The target is a nuclear transport factor 2 family protein from Cytophagales.

Target sequence: MENKSKRDEIIEVVNKLFIYTDTRQWSRLQDEVFTPIVQFDRGQEGTVDLSGADIARLWNEGFRDLGAIHHQAGNYLVSFGHESIEADVFCYAVAYHFTKSDPVEKLREFVGQYNLHVVLTDQGWRIDSFKYTLTYRSPDATTL

Starting antibody Fv, with heavy (HC) and light (LC) chains each numbered sequentially: VH: EVQLQESGPSLVKPSQTLSLTCSVTGDSVTRNLWSWIRKFPGNKLEYMGYIDDDGDTYYHPSLKSRISITRDTSKNQHYLQLSSVTTEDTATYYCANFGLTYWGEGTLVTVSA VL: DIVLTQSPATLSVTPGDSVSLSCRASQSVRFYLHWYQQKSHESPRLLIKYAAVLESGIPSRFSGSGSGTDFTLSINSVETEDFGMYFCQQRYRGSVTFGGGTKLEIK

The predicted pose of the binder on its target:
């Protein structure tokens, strides 16, 4: 059995966030990625505390019109907090969204960063705070 | 499913070391993190500390100089030692998982001369 | 330490009554507040986690609400099996503390 570091375990949970979102495994987000309640930072709409089940439902609805979704993440910074049972995680991500609208599939590219907080539970590490910050989107109707 | 059982002496003299065993069934002691809690007369509960899956420990600051939590993976057990006890350490001692969802039955330990 | 203050200390009710138990934290614990029941000669039993999430196997007459410093456990239509002690517990930033408890007893 390979012994993973706490950092490696935390990064794997963040990777599961993206992989389970891309593959629409909403129940696995709830069970393996999120705490039962998660602070979701919506930018200008402020923060809200939502259940993992509510987040899964909202994302299933929000991604309903998309075809393929792909996130590629990297540049992880993990900063441990109190007694090494919590940590802040920073990463970059590029997301590709395809629409499935009739009849042409369209690609959108989103470049941004995540600020996450994780806590240790009986089931391992879980995300209890989630913030995404968009850097830019392509194609963009406005000229950059 | 997961069951926890405390064992050890029910009477300890002042200045001695209190030693308790938690036996775990239905789960591996290396699969989870394990806690000790005590309940004083008068229903006051105090979280004492935990041991993680790497064997690293956390202890309540007020107990840090006197407490030791250890484990034996071959016996699927974890242990509490509390040194230099006084009558103020008289309590019911519980073992539990980290999330405090599974609790042992508890064992009353009386510290008296 | 974060102090959790439960009120009332004792609540006497008739089966069928609906009740609310209070837990106040000395500083914000956000949603990291949990509720336990302990009957005589039994170990504590988790009822509500993260302020409002019902633990699996717990009857739906139990519910929790609140965030930050003020939390409530509600029991809708108390049953005879519900009498006993109720504790709140927090785990915020590595600190773990319990409230002093509320005794729910038959009137």
């Amino acid at each position: 059995m390979e012994n993973k570091s706490k950092r490696d375990e935390i990064i794997e949970v963040v990777n599961k966030l993206f992989i389970y979102t891309d593959t629409r495994q909403w129940s696995r987000l709830q069970d393996e990625v999120f705490t039962p309640i998660v602070q979701f930072d919506r930018g200008q709409e402020g923060t809200v505390d939502l259940s993992g089940a509510d987040i899964a439902r909202l994302w299933n609805e929000g991604f309903r019109d998309l075809g393929a979704i792909h996130h590629q993440a990297g540049n992880y910074l993990v900063s441990f907090g109190h007694e090494s049972i919590e940590a802040d995680v920073f990463c970059y991500a590029v997301a590709y969204h395809f629409t499935k609208s009739d009849p042409v599939e369209k690609l959108r590219e989103f470049v941004g960063q995540y600020n996450l907080h994780v806590v240790l539970t009986d089931q391992g590490w879980r995300i209890d705070s989630f913030k995404y910050t968009l850097t830019y989107r392509s194609p963009d109707a406005t000229t950059l | 499913e997961v069951q926890l059982q405390e064992s050890g002496p029910s009477l300890v003299k002042p200045s001695q070391t209190l030693s308790l065993t938690c036996s775990v069934t239905g789960d591996s002691v290396t699969r989870n993190l394990w806690s000790w809690i005590r309940k004083f007369p008068g229903n006051k509960l105090e979280y004492m500390g935990y041991i993680d899956d790497d064997g690293d420990t956390y202890y309540h600051p007020s107990l840090k100089s006197r407490i030791s939590i250890t484990r034996d993976t071959s016996k699927n057990q974890h242990y509490l030692q509390l040194s230099s006890v006084t009558t103020e350490d008289t309590a019911t001692y519980y073992c539990a998982n980290f999330g405090l969802t599974y609790w042992g039955e508890g064992t009353l330990v009386t510290v008296s001369a | 330490d974060i102090v959790l203050t439960q009120s009332p200390a004792t609540l006497s009710v008739t089966p069928g009554d609906s009740v609310s138990l209070s837990c106040r934290a000395s500083q914000s614990v956000r949603f990291y507040l949990h509720w336990y029941q302990q009957k005589s000669h039994e170990s504590p039993r988790l009822l509500i986690k993260y302020a409002a999430v019902l633990e699996s196997g717990i009857p739906s007459r139990f519910s929790g609400s609140g965030s930050g410093t003020d939390f409530t456990l509600s029991i809708n239509s108390v049953e005879t099996e519900d009498f006993g002690m109720y504790f709140c517990q927090q785990r915020y930033r590595g600190s773990v503390t319990f409230g002093g408890g509320t005794k729910l007893e038959i009137k």

All structures and effects on binding are predictions, not measurements.

The first variant, HC D54L with LC K49F, is computed to be unfavorable relative to the starting design. HC D54 in CDR-H2 only grazes target N3 and K6, while framework residue LC K49 rests against target P36. Both charged side chains become hydrophobic, but the variant cannot be placed reliably, so the cause is unresolved.

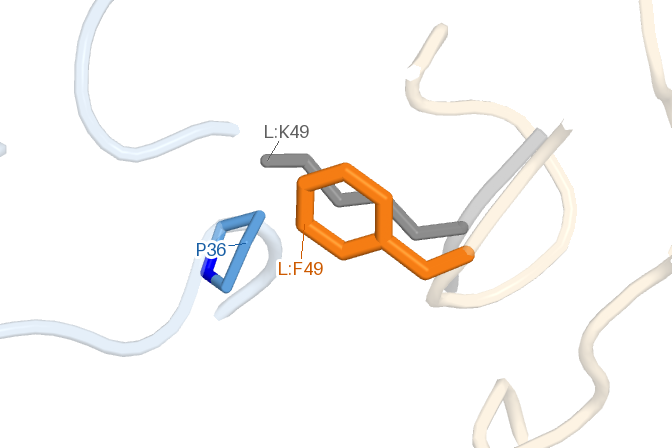
LC K49F near target P36, with the old side chain in gray, the new one in orange and target residues in blue. These views use one predicted model apiece and draw its polar contacts as dashes; the discussion ignores those that don't recur across predictions.

Together, HC N32W, D52N and D54R are computed to be neutral. In CDR-H1, HC W32 makes fuller contact with target D122. In CDR-H2, HC N52 gives up the aspartate's salt bridge to target K6, and HC R54 hydrogen-bonds to the target K4 backbone while bringing positive charge near K6. HC F98 also loses contact with target T121. These gains and losses may cancel, and the starting design remains the running best.

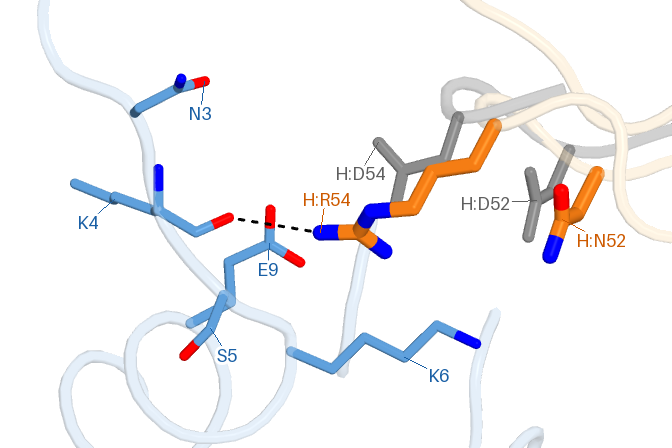
HC D54R and D52N with target N3, K4, S5, K6 and E9.

Combining HC L33K, HC D54L and LC R93Q is computed to be unfavorable. HC L33 in CDR-H1 lies against target L120, a hydrophobic partner poorly suited to lysine, whereas LC R93 in CDR-L3 only skims target H82 and E86. No dependable binding mode emerges, and either the lysine or the recurring HC D54L could be responsible.

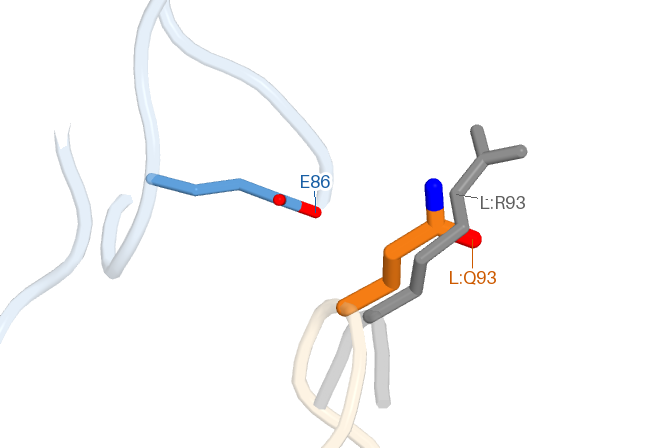
LC R93Q near target E86.

HC D52N with LC R30D is computed to be strongly unfavorable. LC R30 in CDR-L1 contacts target Q39 in the running best, and the variant has no well-defined position. Because HC D52N was tolerated in an earlier combination, suspicion falls on the charge reversal, which puts an aspartate near acidic target D49 and D128.

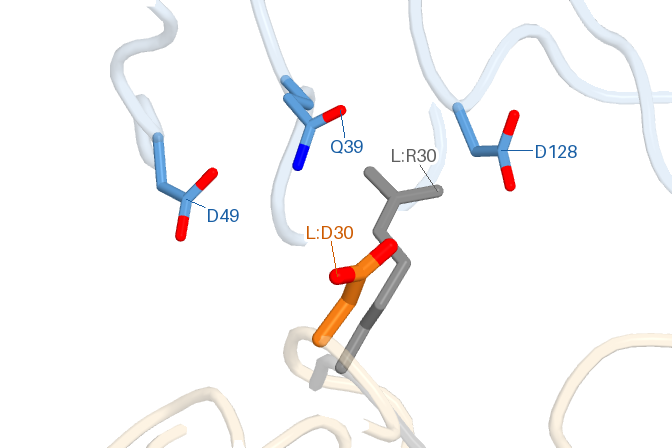
LC R30D with target Q39, D49 and D128.

For HC T101S, LC R30Q and LC Y50H, the computed effect is strongly unfavorable. HC T101 in CDR-H3 has only marginal contact with target D122, but LC Y50 in CDR-L2 covers target P36 and I37, a nonpolar patch likely to suit the smaller, more polar histidine less well. LC R30 also loses its charge. The complex becomes uncertain, and these effects cannot be separated.

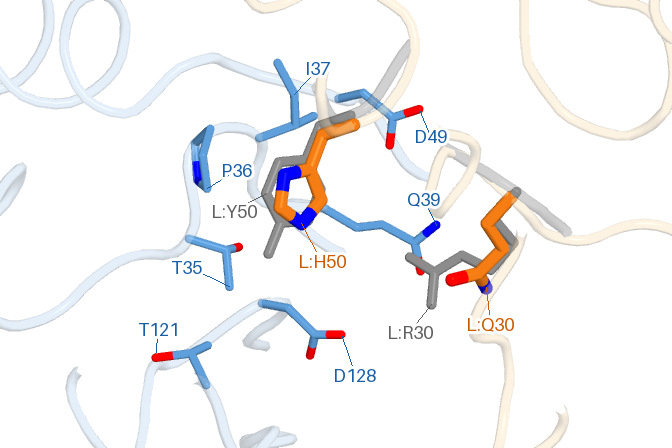
LC Y50H and R30Q with target P36, I37, Q39 and D128.

HC F98G alone is computed to be strongly unfavorable. This CDR-H3 phenylalanine sits against target T121 and hydrogen-bonds through its backbone to D122. Glycine removes the ring and adds flexibility, which probably undermines both interactions and would explain why the variant finds no reliable placement.

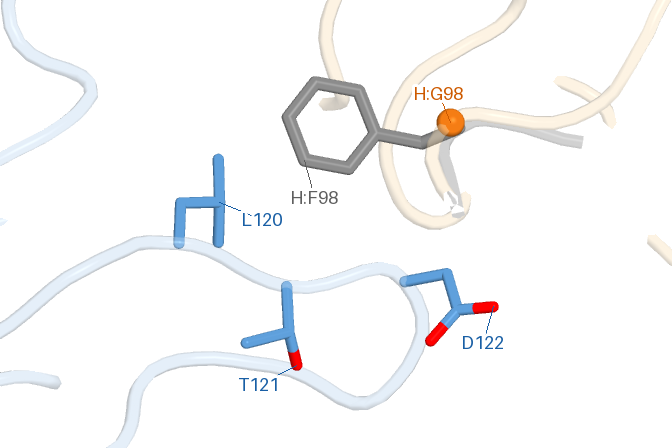
HC F98G with target L120, T121 and D122.

The single replacement LC S95R is computed to be strongly favorable and gives a new running best. The CDR-L3 serine has no persistent partner, whereas arginine reaches target H82 in a loop that also carries acidic E83. Elsewhere, HC R31 gains a salt bridge to target E9 and a backbone hydrogen bond to D122, HC T30 meets D122, and HC D53 no longer sits near the like-charged E9. Although LC V53 loses target P36, the long cationic side chain appears to settle the whole Fv more favorably.

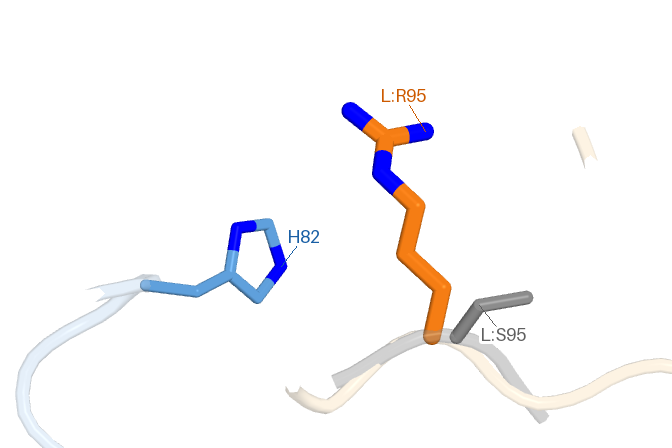
LC S95R beside target H82.

Adding HC L33I and LC A52K is computed to be favorable, and both are carried forward. Isoleucine preserves the hydrophobic contact with target L120, and the CDR-L2 lysine reaches target I37, which alanine did not, presumably using its aliphatic stem. HC R31 gains contact with L120, HC Y50 trades target I85 for a hydrogen bond to E83, and the salt bridge from HC D52 to target K6 disappears. Neither replacement can be credited alone.

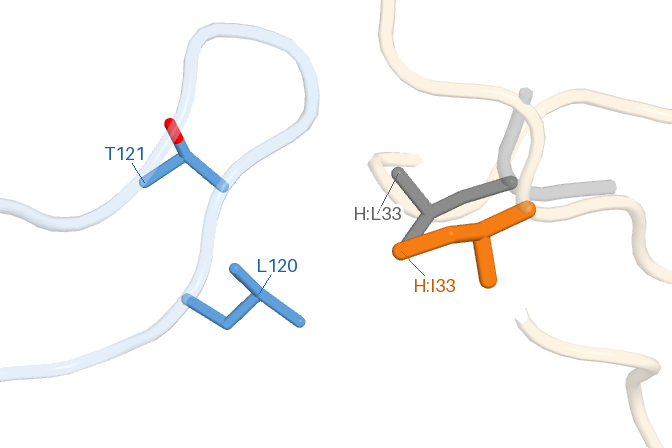
HC L33I with target L120 and T121.

Pairing HC F98Y with LC R93G is computed to be strongly unfavorable. The tyrosine keeps the backbone hydrogen bond to target D122 but lacks the phenylalanine's contact with I85, and glycine gives up the arginine's packing against target E86. The recently gained contacts from HC R31 to target L120 and from HC Y50 to E83 also vanish, suggesting a wider shift.

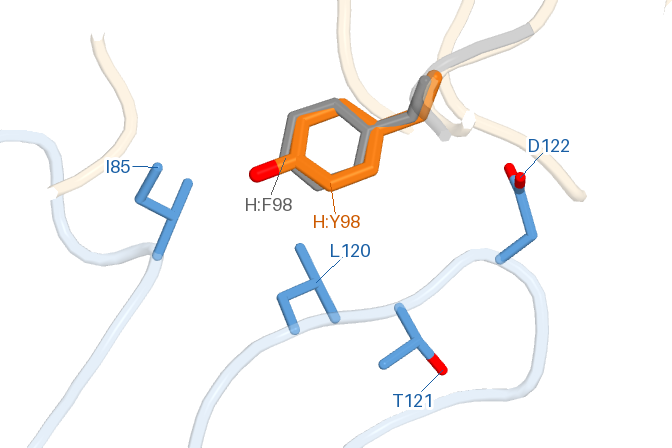
HC F98Y with target I85, L120, T121 and D122.

The set HC D52T, LC R91S and LC R93G is computed to be favorable and becomes the running best. Neither HC T52 nor LC S91 in CDR-L3 holds a target contact, and LC G93 only brushes target I85 and E86, so the benefit seems indirect. HC D56 now forms a salt bridge with target K6, HC R31 moves from target L120 to Q123, and HC Y50 returns from E83 to I85, which HC F98 releases. LC R93G therefore appears acceptable in the right context.

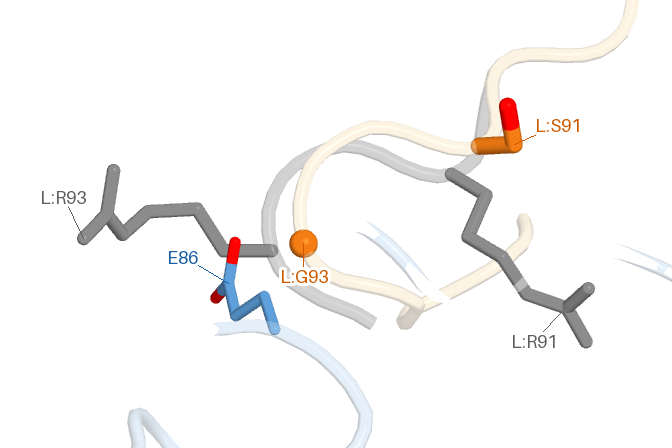
LC R93G and R91S near target E86.

With HC S28I, N32G and F98Y, the computed effect is neutral, and none is kept. The two CDR-H1 positions are free of the target before and after, while HC Y98 reproduces the phenylalanine's contacts with target T121 and D122. HC R31 shifts from target Q123 back to L120.

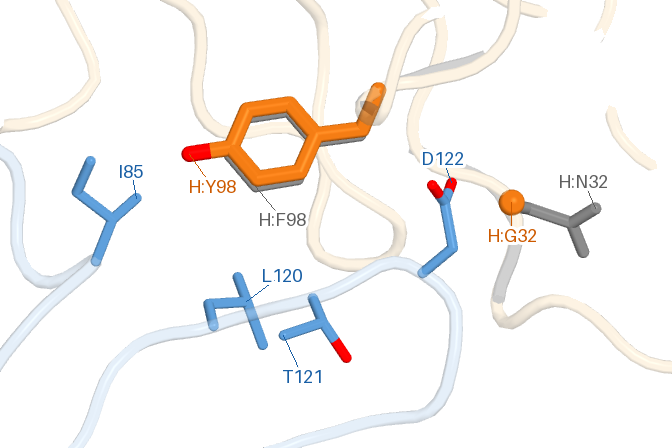
HC F98Y and N32G with target I85, L120, T121 and D122.

HC F98Y with LC V96N likewise leaves predicted binding about unchanged. The tyrosine again maintains the contacts with target T121 and D122, and LC position 96 in CDR-L3 has no lasting partner in either form. HC T30 slides from target D122 to Q123.

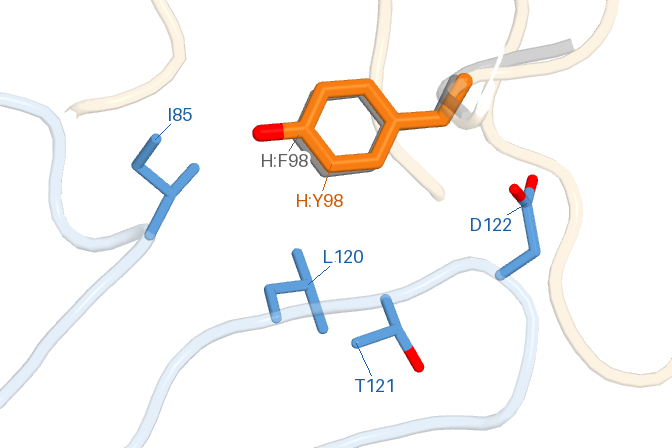
HC F98Y beside target I85 and L120 through D122.

Coupling HC F98Y to LC L33V is also computed to be neutral. LC position 33 in CDR-L1 stays out of contact, LC Y50 gains target T35, and HC T30 loses D122. In this background either aromatic ring seems to serve at HC position 98, so the earlier penalty is unlikely to reflect tyrosine alone.

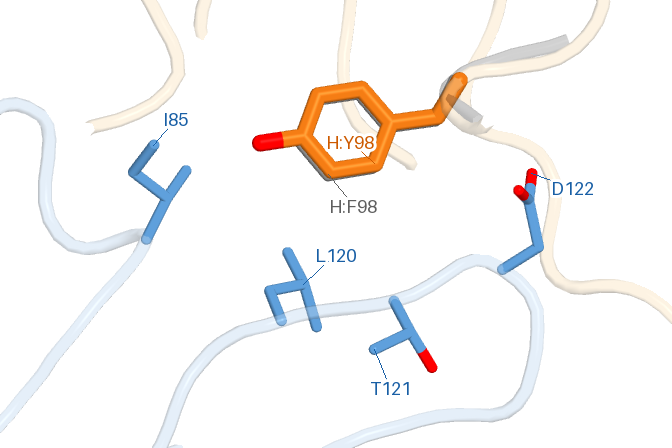
HC F98Y and nearby target I85, L120, T121 and D122.

LC Y32V by itself is computed to be strongly unfavorable. Valine at this CDR-L1 position still touches target D128 but cannot supply the tyrosine's hydrogen bond. LC R30 also loses its hydrogen bond to the D128 backbone, LC F31 loses target V38, and HC R31 loses Q123. New contacts from HC F98 to target I85 and from LC Y50 to T35 do not compensate, suggesting that the tyrosine helps position its whole loop.

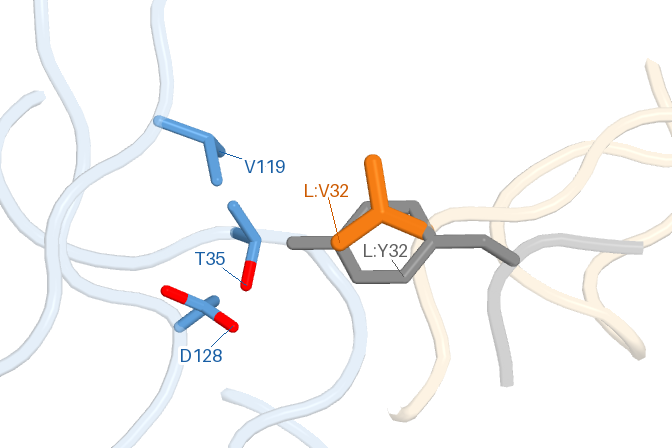
LC Y32V with target T35, V119 and D128.

HC T101A is computed to be neutral and is not retained. Neither side chain engages the target consistently, so the threonine hydroxyl appears dispensable.

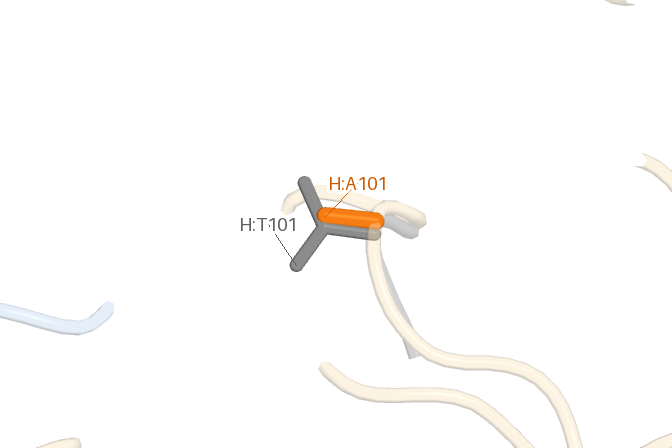
HC T101A, with no target residue close enough to be drawn.

The computed effect of HC T30S with LC R30G is strongly unfavorable. In the running best, HC T30 leans on target D122, and LC R30 holds target D128 through a salt bridge and a hydrogen bond to its backbone. Glycine can make neither side-chain interaction, and the variant's placement is uncertain. Every variant lacking this arginine fares much worse, which implicates it, although it is never replaced alone.

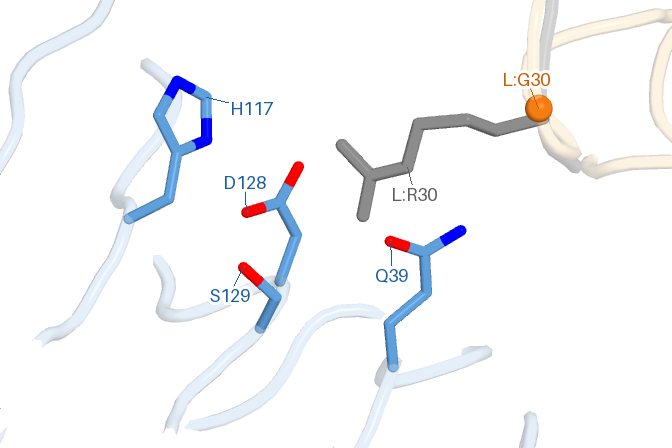
LC R30G with target Q39, H117, D128 and S129.

In combination, HC Y50F, HC G99A and LC Y32S are computed to be strongly unfavorable. HC F50 in CDR-H2 keeps the contact with target I85, and HC A99 in CDR-H3 keeps the backbone hydrogen bond to D122. LC S32, however, is detached from target D128, and LC R30 abandons D128 for a hydrogen bond to Q39. As with valine, losing the LC tyrosine is the likeliest cause; serine has a hydroxyl but apparently lacks the reach.

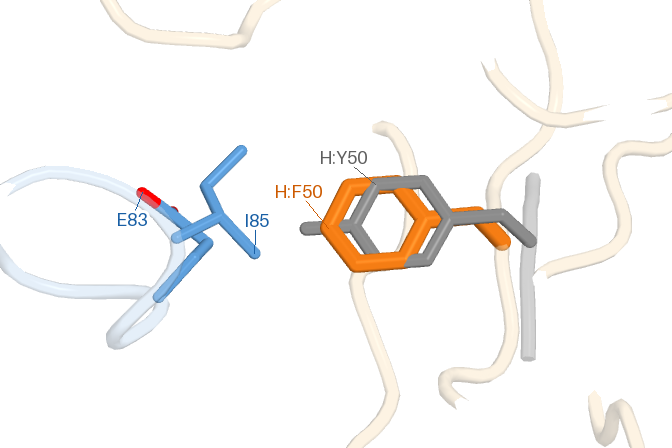
HC Y50F with target E83 and I85.

The best design overall carries HC L33I and D52T with LC A52K, R91S, R93G and S95R. It is computed to be far more favorable than the start, with a confidently modelled interface in which LC R95 forms a salt bridge with target E83.

Final sequence: VH: EVQLQESGPSLVKPSQTLSLTCSVTGDSVTRNIWSWIRKFPGNKLEYMGYITDDGDTYYHPSLKSRISITRDTSKNQHYLQLSSVTTEDTATYYCANFGLTYWGEGTLVTVSA VL: DIVLTQSPATLSVTPGDSVSLSCRASQSVRFYLHWYQQKSHESPRLLIKYAKVLESGIPSRFSGSGSGTDFTLSINSVETEDFGMYFCQQSYGGRVTFGGGTKLEIK

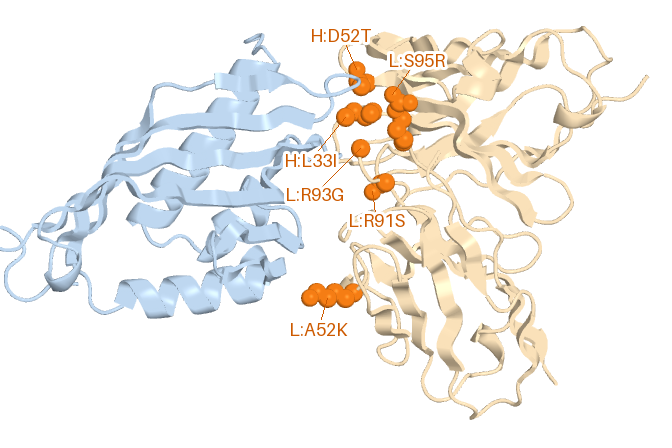
The final complex, with the target in pale blue, the binder in pale orange and side chains that differ from the start as orange spheres.

The predictions favor a binder that grips two target aspartates. Target D128 is best met by a long hydrogen-bonding aromatic at LC Y32 and an arginine at LC R30. Target D122 is held by HC N97 and the backbones of HC R31, F98 and G99, with phenylalanine or tyrosine at HC position 98 against T121. Around these anchors, the favored design pairs opposite charges, LC R95 with target E83, HC R31 with E9 and HC D56 with K6. It covers nonpolar surface with aliphatic HC I33 at target L120, aromatic HC Y50 at I85, and LC F31, Y50 and K52 around I37.

The predictions disfavor shortening LC Y32 or removing the ring at HC position 98. Less directly, they warn against replacing LC R30, putting charge at HC position 33, or introducing leucine at HC position 54. Changes at noncontacting positions such as HC S28, HC T101 and LC V96 bring no predicted gain.